Designing a minibinder against the PhiH1 repressor

The binder covers a patch of strands and loops, plus the edge of a helix, on the PhiH1 repressor from Halobacteriales. The patch includes small nonpolar side chains, a loop rich in aspartate and a pair of arginines.

Target sequence: MRHSASWQNLWDDRILEIASLDDDGVVSVGDLSNHDLIRTSRSTVSRRCKKLAEHGLFRRVAEGVYVITDEGRGYLEGEYDVDQGIWLDQNQAEDGPTGPDAGTEEANGA

Starting binder sequence: SIMAEKVREAMEVIYMLIERHGTPEQKERLLKILNEHKEEFERVAGEPGEEEALEEVMEKLTALLHEVLELKKAN

Predicted complex (target, then binder):
Amino acid sequence: MRHSASWQNLWDDRILEIASLDDDGVVSVGDLSNHDLIRTSRSTVSRRCKKLAEHGLFRRVAEGVYVITDEGRGYLEGEYDVDQGIWLDQNQAEDGPTGPDAGTEEANGA
Amino acid sequence: SIMAEKVREAMEVIYMLIERHGTPEQKERLLKILNEHKEEFERVAGEPGEEEALEEVMEKLTALLHEVLELKKAN
């Protein structure tokens, strides 16, 4: 589960996701503004990338070019709380309690 | 300084991207840019305009990087 901050807008997650899928973790403002999943102006994309870099989820490489950081990837995976600026120690992987027998014990031929 | 460290980090990423995706000619241009400014930095160390020299380097590297990224995108 992602732990977003109040400063984020709806384009931020898509921008981060596009960058995370790149083999080098890199995006440009020009390419983002032409991306099928990014339906806003180039100036808005530029402002969002700068905001992401300001909060440590991107690093600016050059004018209009950004790379996703470990924090940015951690945010996408629910491991980094961007509002508090902390990595979440996790109990996120639930082992599940000794649960009800629903499904977990399906026809276990044991 | 903090600003010099950020420029160094950016240049390392630019270097890596051009090495991975650039044509031999683009890689040669990268080395020429770096060599030209290596000498300039040695001569500029005692002069005003240290930030201006860094801006010139970054402008040249940024232009080359965008060419390389267009090639990466086409592949």

The 75-residue binder meets this surface with helices 1 and 3. All structures and binding changes described here are computed predictions, not experimental observations. Each round edits the reference, meaning the best design so far, and is compared with it. Edits always refer to binder residues.

Round 1. What do L65Y and L69I, both in helix 3, do together?

Result: The predicted effect is strongly negative. Both leucines rest against target V65 in the reference, and the variant cannot be placed on the target with confidence. The larger tyrosine or the differently branched isoleucine may fit poorly there, but their effects cannot be separated. The leucines stay.

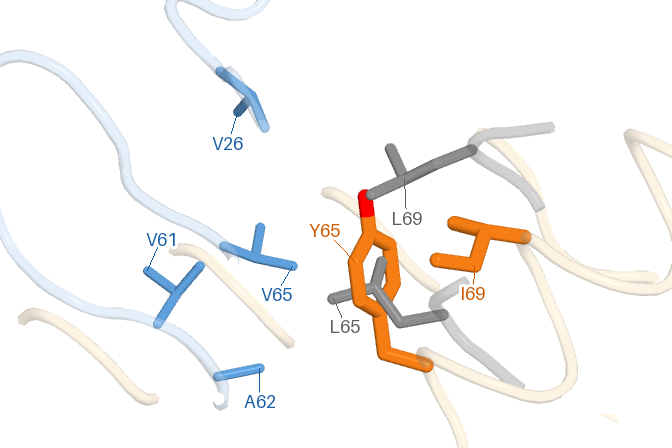
L65Y and L69I near target V26, V61, A62 and V65, with old side chains in gray, new ones in orange and target residues in blue. These views use one predicted model apiece and draw its polar contacts as dashes; only those that persist from model to model count as bonds in the text.

Round 2. What happens with L30S in helix 2 and H66Y in helix 3?

Result: The pair is predicted to stabilize the complex. Binder position 30 has no lasting contact with the target before or after. Tyrosine at 66 keeps the histidine's hydrogen bond to the backbone of target E63 and adds packing against target V65. That extra packing is a plausible cause, although L30S may contribute. Both edits enter the reference.

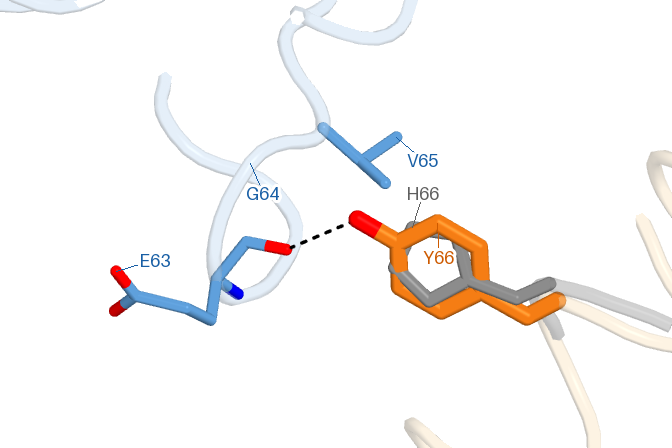
H66Y beside target E63, G64 and V65.

Round 3. How does E5D in helix 1 affect the complex?

Result: Predicted binding is essentially unchanged. Neither side chain engages the target steadily, so shortening it while keeping the charge probably matters little. The reference keeps E5.

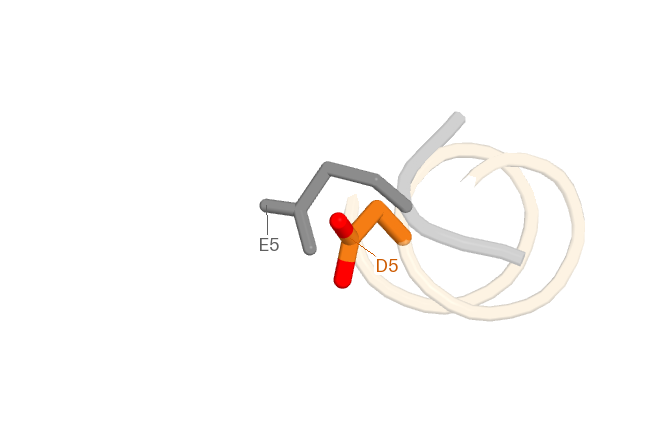
E5D, with no target residue near enough to show.

Round 4. What follows from A10E in helix 1 with K72L in helix 3?

Result: These edits are predicted to destabilize the complex severely. In the reference, binder A10 lies against target V61, and binder K72 forms salt bridges with target D22 and D24. No reliable bound arrangement emerges for the variant. Putting a charge beside a valine and removing one from beside the acidic loop could each be costly. Neither edit is kept.

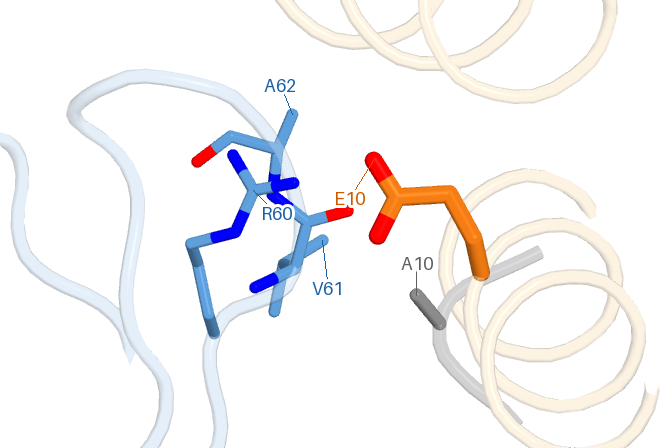
A10E near target R60, V61 and A62, with the variant overlaid on the earlier design's pose.

Round 5. How do Y66H and L69W in helix 3 fare?

Result: The predicted effect is negative and large. The restored histidine holds neither the tyrosine's hydrogen bond to target E63 nor its contact with target V65. Tryptophan at 69 leaves target V65 for V26, V27 and S28 and hydrogen bonds to target D31, while binder I14 and L17 lose their contacts with target V61 and V26, respectively. Since histidine does reach E63 in the starting design, the bulky tryptophan may be disturbing the fit around it. The reference stands.

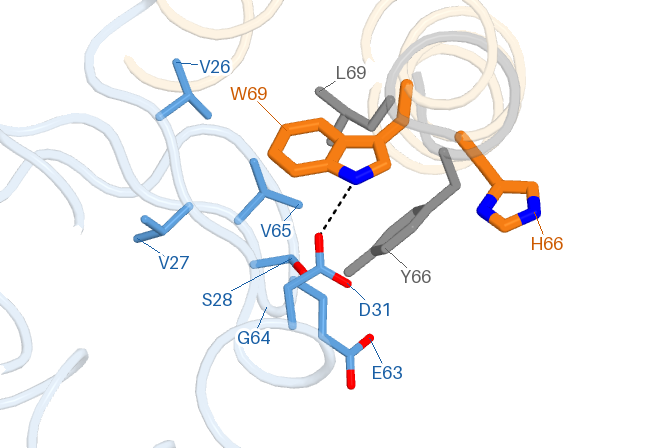
L69W and Y66H among target V26, S28, D31, E63 and V65.

Round 6. What is the effect of H21R in helix 1 plus K73N in helix 3?

Result: The complex is predicted to be greatly destabilized. Arginine at 21 replaces the histidine's hydrogen bond and packing at target D24 with salt bridges to target D22 and D24. However, the binder shifts, and its K72 loses the bridges to those same residues. Asparagine at 73 gives up the salt bridge to target D31 and only grazes target R42. The arginine may simply compete with K72, though the edits cannot be judged separately. Both are dropped.

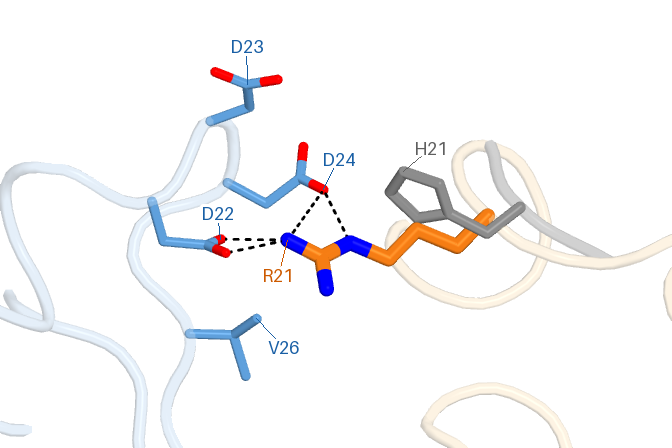
H21R beside target D22, D23, D24 and V26.

Round 7. What does H37Y in helix 2 do?

Result: The predicted effect is positive. Neither residue at 37 makes a persistent target contact. Elsewhere, binder M16 now meets target D24 and binder L65 reaches target V61, while binder A10 and I14 ease away from V61 and binder L17 leaves target V26. The tyrosine may adjust how the helices sit, but the contacts do not clearly explain the gain. H37Y joins L30S and H66Y in the reference.

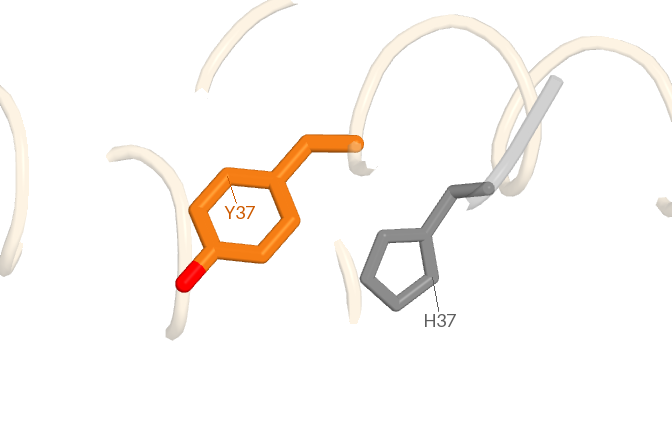
H37Y, with the old binder overlaid on the new pose and no target residue close enough to draw.

Round 8. How does the complex respond to K73Y in helix 3?

Result: The edit is predicted to destabilize it sharply. The lysine forms a salt bridge with target D31, whereas the tyrosine only brushes target D22, V26 and D31. A neutral ring apparently cannot replace the charge pair. K73 stays.

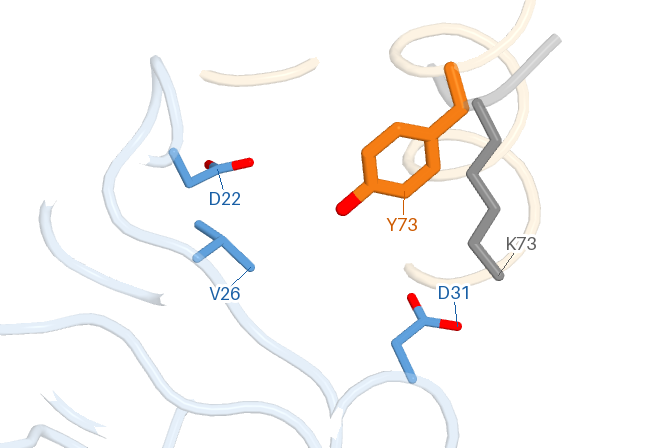
K73Y near target D22, V26 and D31.

Round 9. What comes of G49D in a binder loop and E52A in helix 3?

Result: A strongly negative effect is predicted. Neither position has a steady target contact in either design. The packing changes of round 7 reverse, with binder A10, I14 and L17 regaining contacts and binder M16 and L65 losing their new ones. Losing a flexible loop glycine might alter the helix arrangement, but the contacts leave the size of the loss unexplained. The edits are discarded.

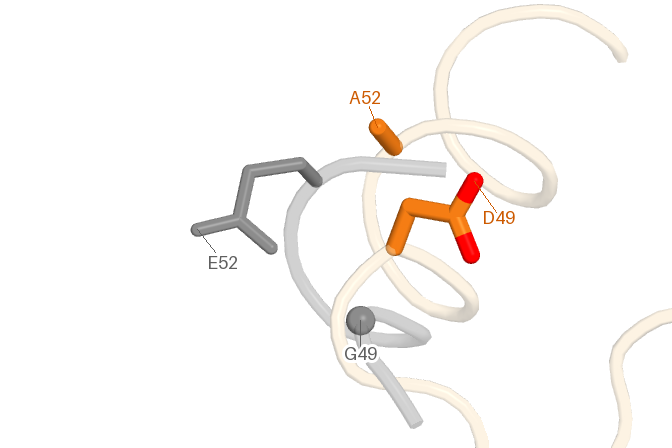
G49D and E52A, with the old binder overlaid on the new pose and no target residue within drawing range.

Round 10. What about K73L in helix 3?

Result: The predicted effect is negative. Leucine makes only glancing contact with target D31, and the salt bridge disappears, although binder R20 gains packing against target D24. The loss is smaller than with tyrosine, but both suggest that the positive charge matters. The reference retains lysine.

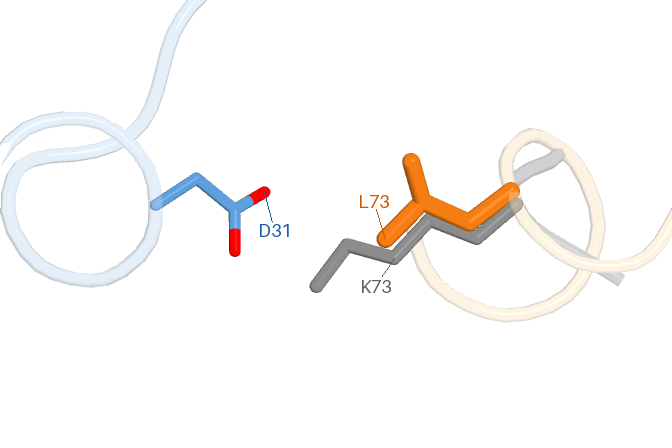
K73L beside target D31.

Round 11. What does E9D in helix 1 bring?

Result: The predicted effect is about neutral. The glutamate only skims target R59, while the aspartate sits against it and forms a salt bridge. An exposed charge pair may gain little over the same charges surrounded by water. The edit is not carried forward.

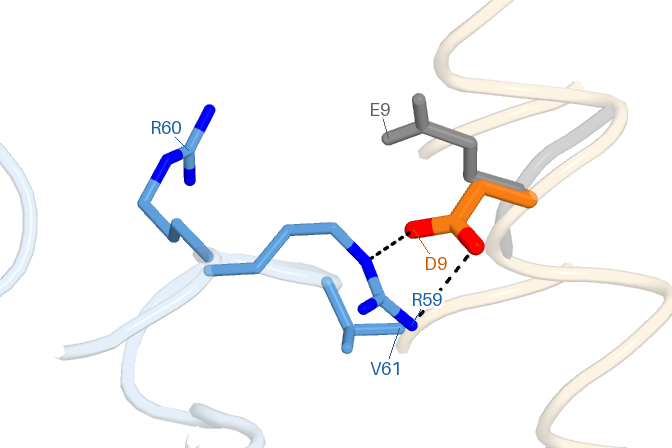
E9D near target R59, R60 and V61.

Round 12. How does A10G in helix 1 play out?

Result: It is predicted to destabilize the complex substantially. Alanine and glycine both touch target V61 only lightly, but the binder moves. Its L65 loses target V61 and V65 and its M16 loses target D24, while its I14 picks up V61 and its L71 meets target S28 and V65. Glycine favors a helix less than alanine does, which may explain the different seating. A10 remains.

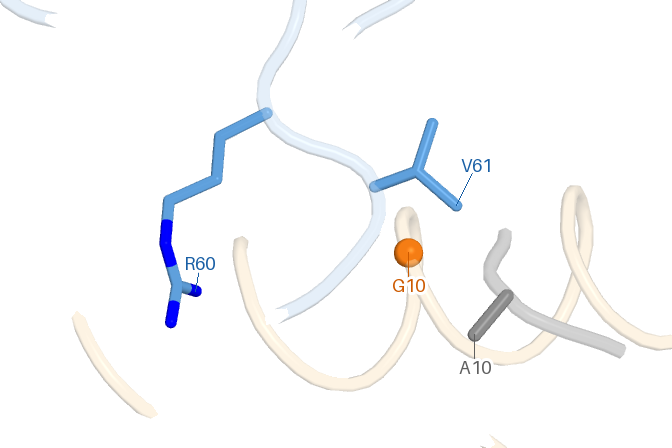
A10G next to target R60 and V61.

Round 13. What do K72R and K73G in helix 3 do together?

Result: Their predicted effect is negative. Arginine at 72 preserves the salt bridges to target D22 and D24 and adds a hydrogen bond to the backbone of target V26. Glycine at 73 loses the bridge to target D31. That loss is the likelier cause given rounds 8 and 10, though K72R is not tested alone. Both lysines stay.

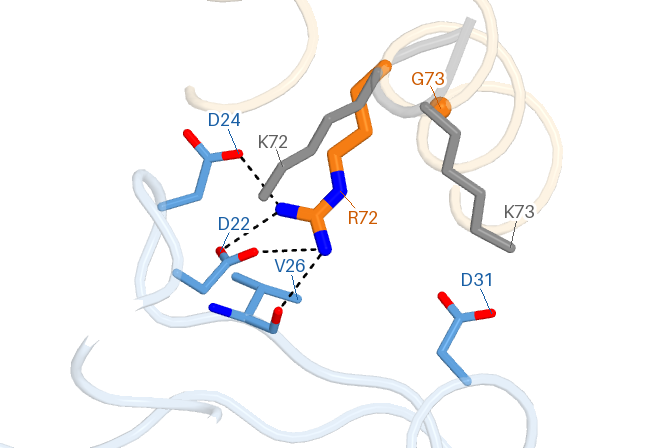
K72R and K73G with target D22, D24, V26 and D31.

Round 14. What happens when R20E in helix 1 accompanies Y66F in helix 3?

Result: The pair is predicted to destabilize the complex strongly. Binder R20 forms a salt bridge with target D24 and a hydrogen bond to the backbone of target D23. Glutamate makes neither and brings a negative charge to an acidic loop. Phenylalanine at 66 still lies against target V65 but lacks the hydroxyl to bond with the backbone of target E63. Either loss could matter, and neither edit is adopted.

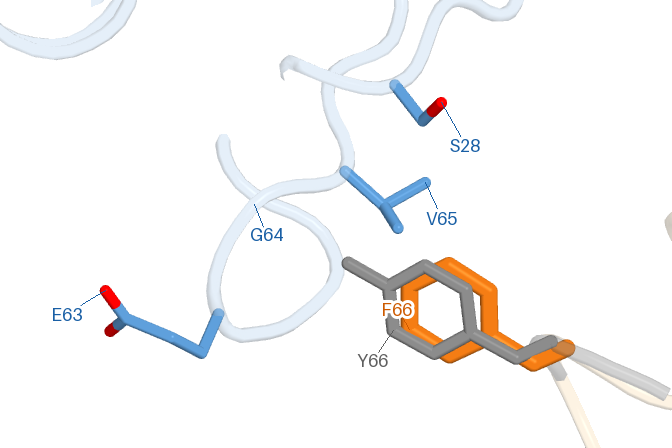
Y66F near target S28, E63, G64 and V65.

Round 15. How does E9D in helix 1 combine with L65W in helix 3?

Result: The predicted effect is heavily negative. This time the aspartate hardly reaches target R59. Tryptophan keeps the leucine's contacts with target V61 and V65, adds target A62 and hydrogen bonds to the V61 backbone, but binder V13 loses its hold on V61. Because E9D alone is neutral, suspicion falls on the tryptophan, whose bulk may crowd helix 1 away. The reference is unchanged.

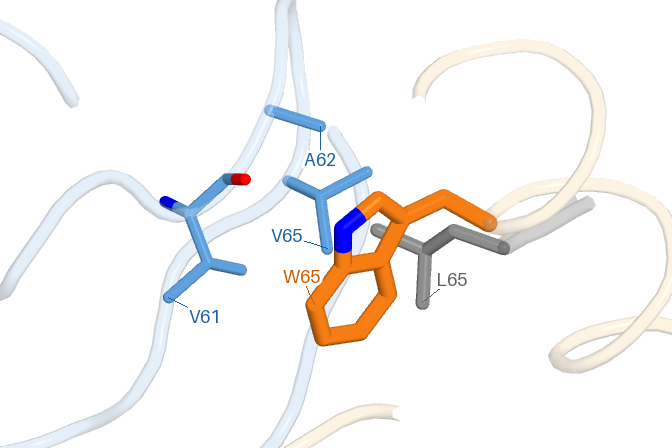
L65W against target V61, A62 and V65.

Round 16. What is the effect of H21A in helix 1 with Y66F in helix 3?

Result: A large destabilization is predicted. Alanine loses the histidine's hydrogen bond and packing with target D24, and phenylalanine again keeps target V65 without bonding to target E63. New contacts from binder L17 to target V26 and binder R20 to target D23 apparently do not compensate. Y66F also appears in round 14, but never alone, so its share is uncertain. Both edits are set aside.

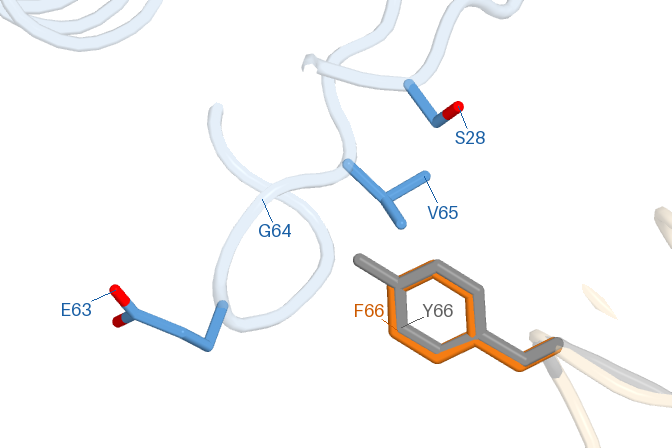
Y66F shown with target S28, E63, G64 and V65.

Round 17. What does M16K in helix 1 do?

Result: Predicted binding stays about level. The methionine rests against target D24, while the lysine finds no steady partner despite the nearby acid. Binder E9 gains packing and a salt bridge with target R59. These changes may offset each other, or both may be minor. M16 is kept.

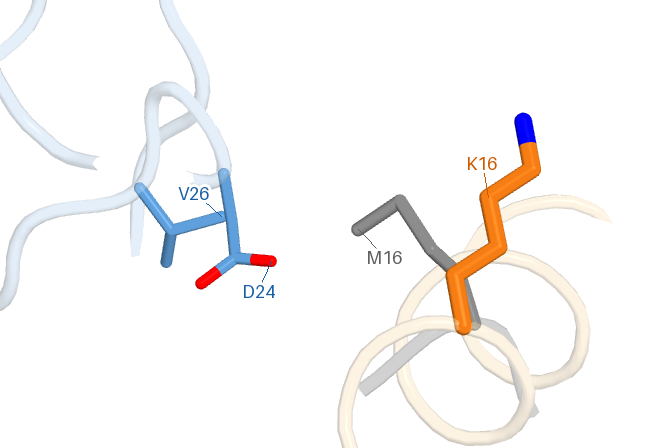
M16K near target D24 and V26.

The best design overall is the reference from round 7, carrying L30S, H37Y and H66Y. It is predicted to bind far better than the starting design, and its interface is modelled with confidence.

Final binder sequence: SIMAEKVREAMEVIYMLIERHGTPEQKERSLKILNEYKEEFERVAGEPGEEEALEEVMEKLTALLYEVLELKKAN

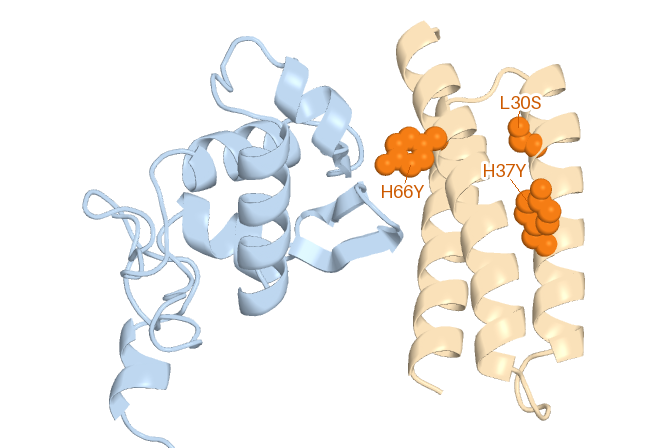
The whole final complex, with the target in pale blue, the binder in pale orange and the side chains changed by L30S, H37Y and H66Y as orange spheres.

The predictions favor a binder that meets this target's aspartates with positive charges and hydrogen bonds. Binder R20, H21 and K72 engage the target loop from D22 to D24, and binder K73 pairs with target D31. The evidence is clearest for K73, where two neutral replacements each weaken predicted binding on their own. The other three are changed only in paired edits.

Over target V61, A62 and V65, the favored side chains are modest in size and mostly nonpolar: binder V13, T62, L65 and L69, with alanine at 10. Tyrosine suits binder position 66, where it combines packing with a hydrogen bond to the target backbone. Tyrosine is also favored at binder position 37, away from the interface, for reasons that remain unclear.

The predictions argue against glycine at binder position 10 and losing the charge at 73. With less certainty, they also disfavor large aromatic rings at 65 or 69, an acid at 10 or 20, losing the hydroxyl at 66, and changes around the loop leading into helix 3. Added contacts alone do not ensure a predicted gain, especially when they displace existing ones.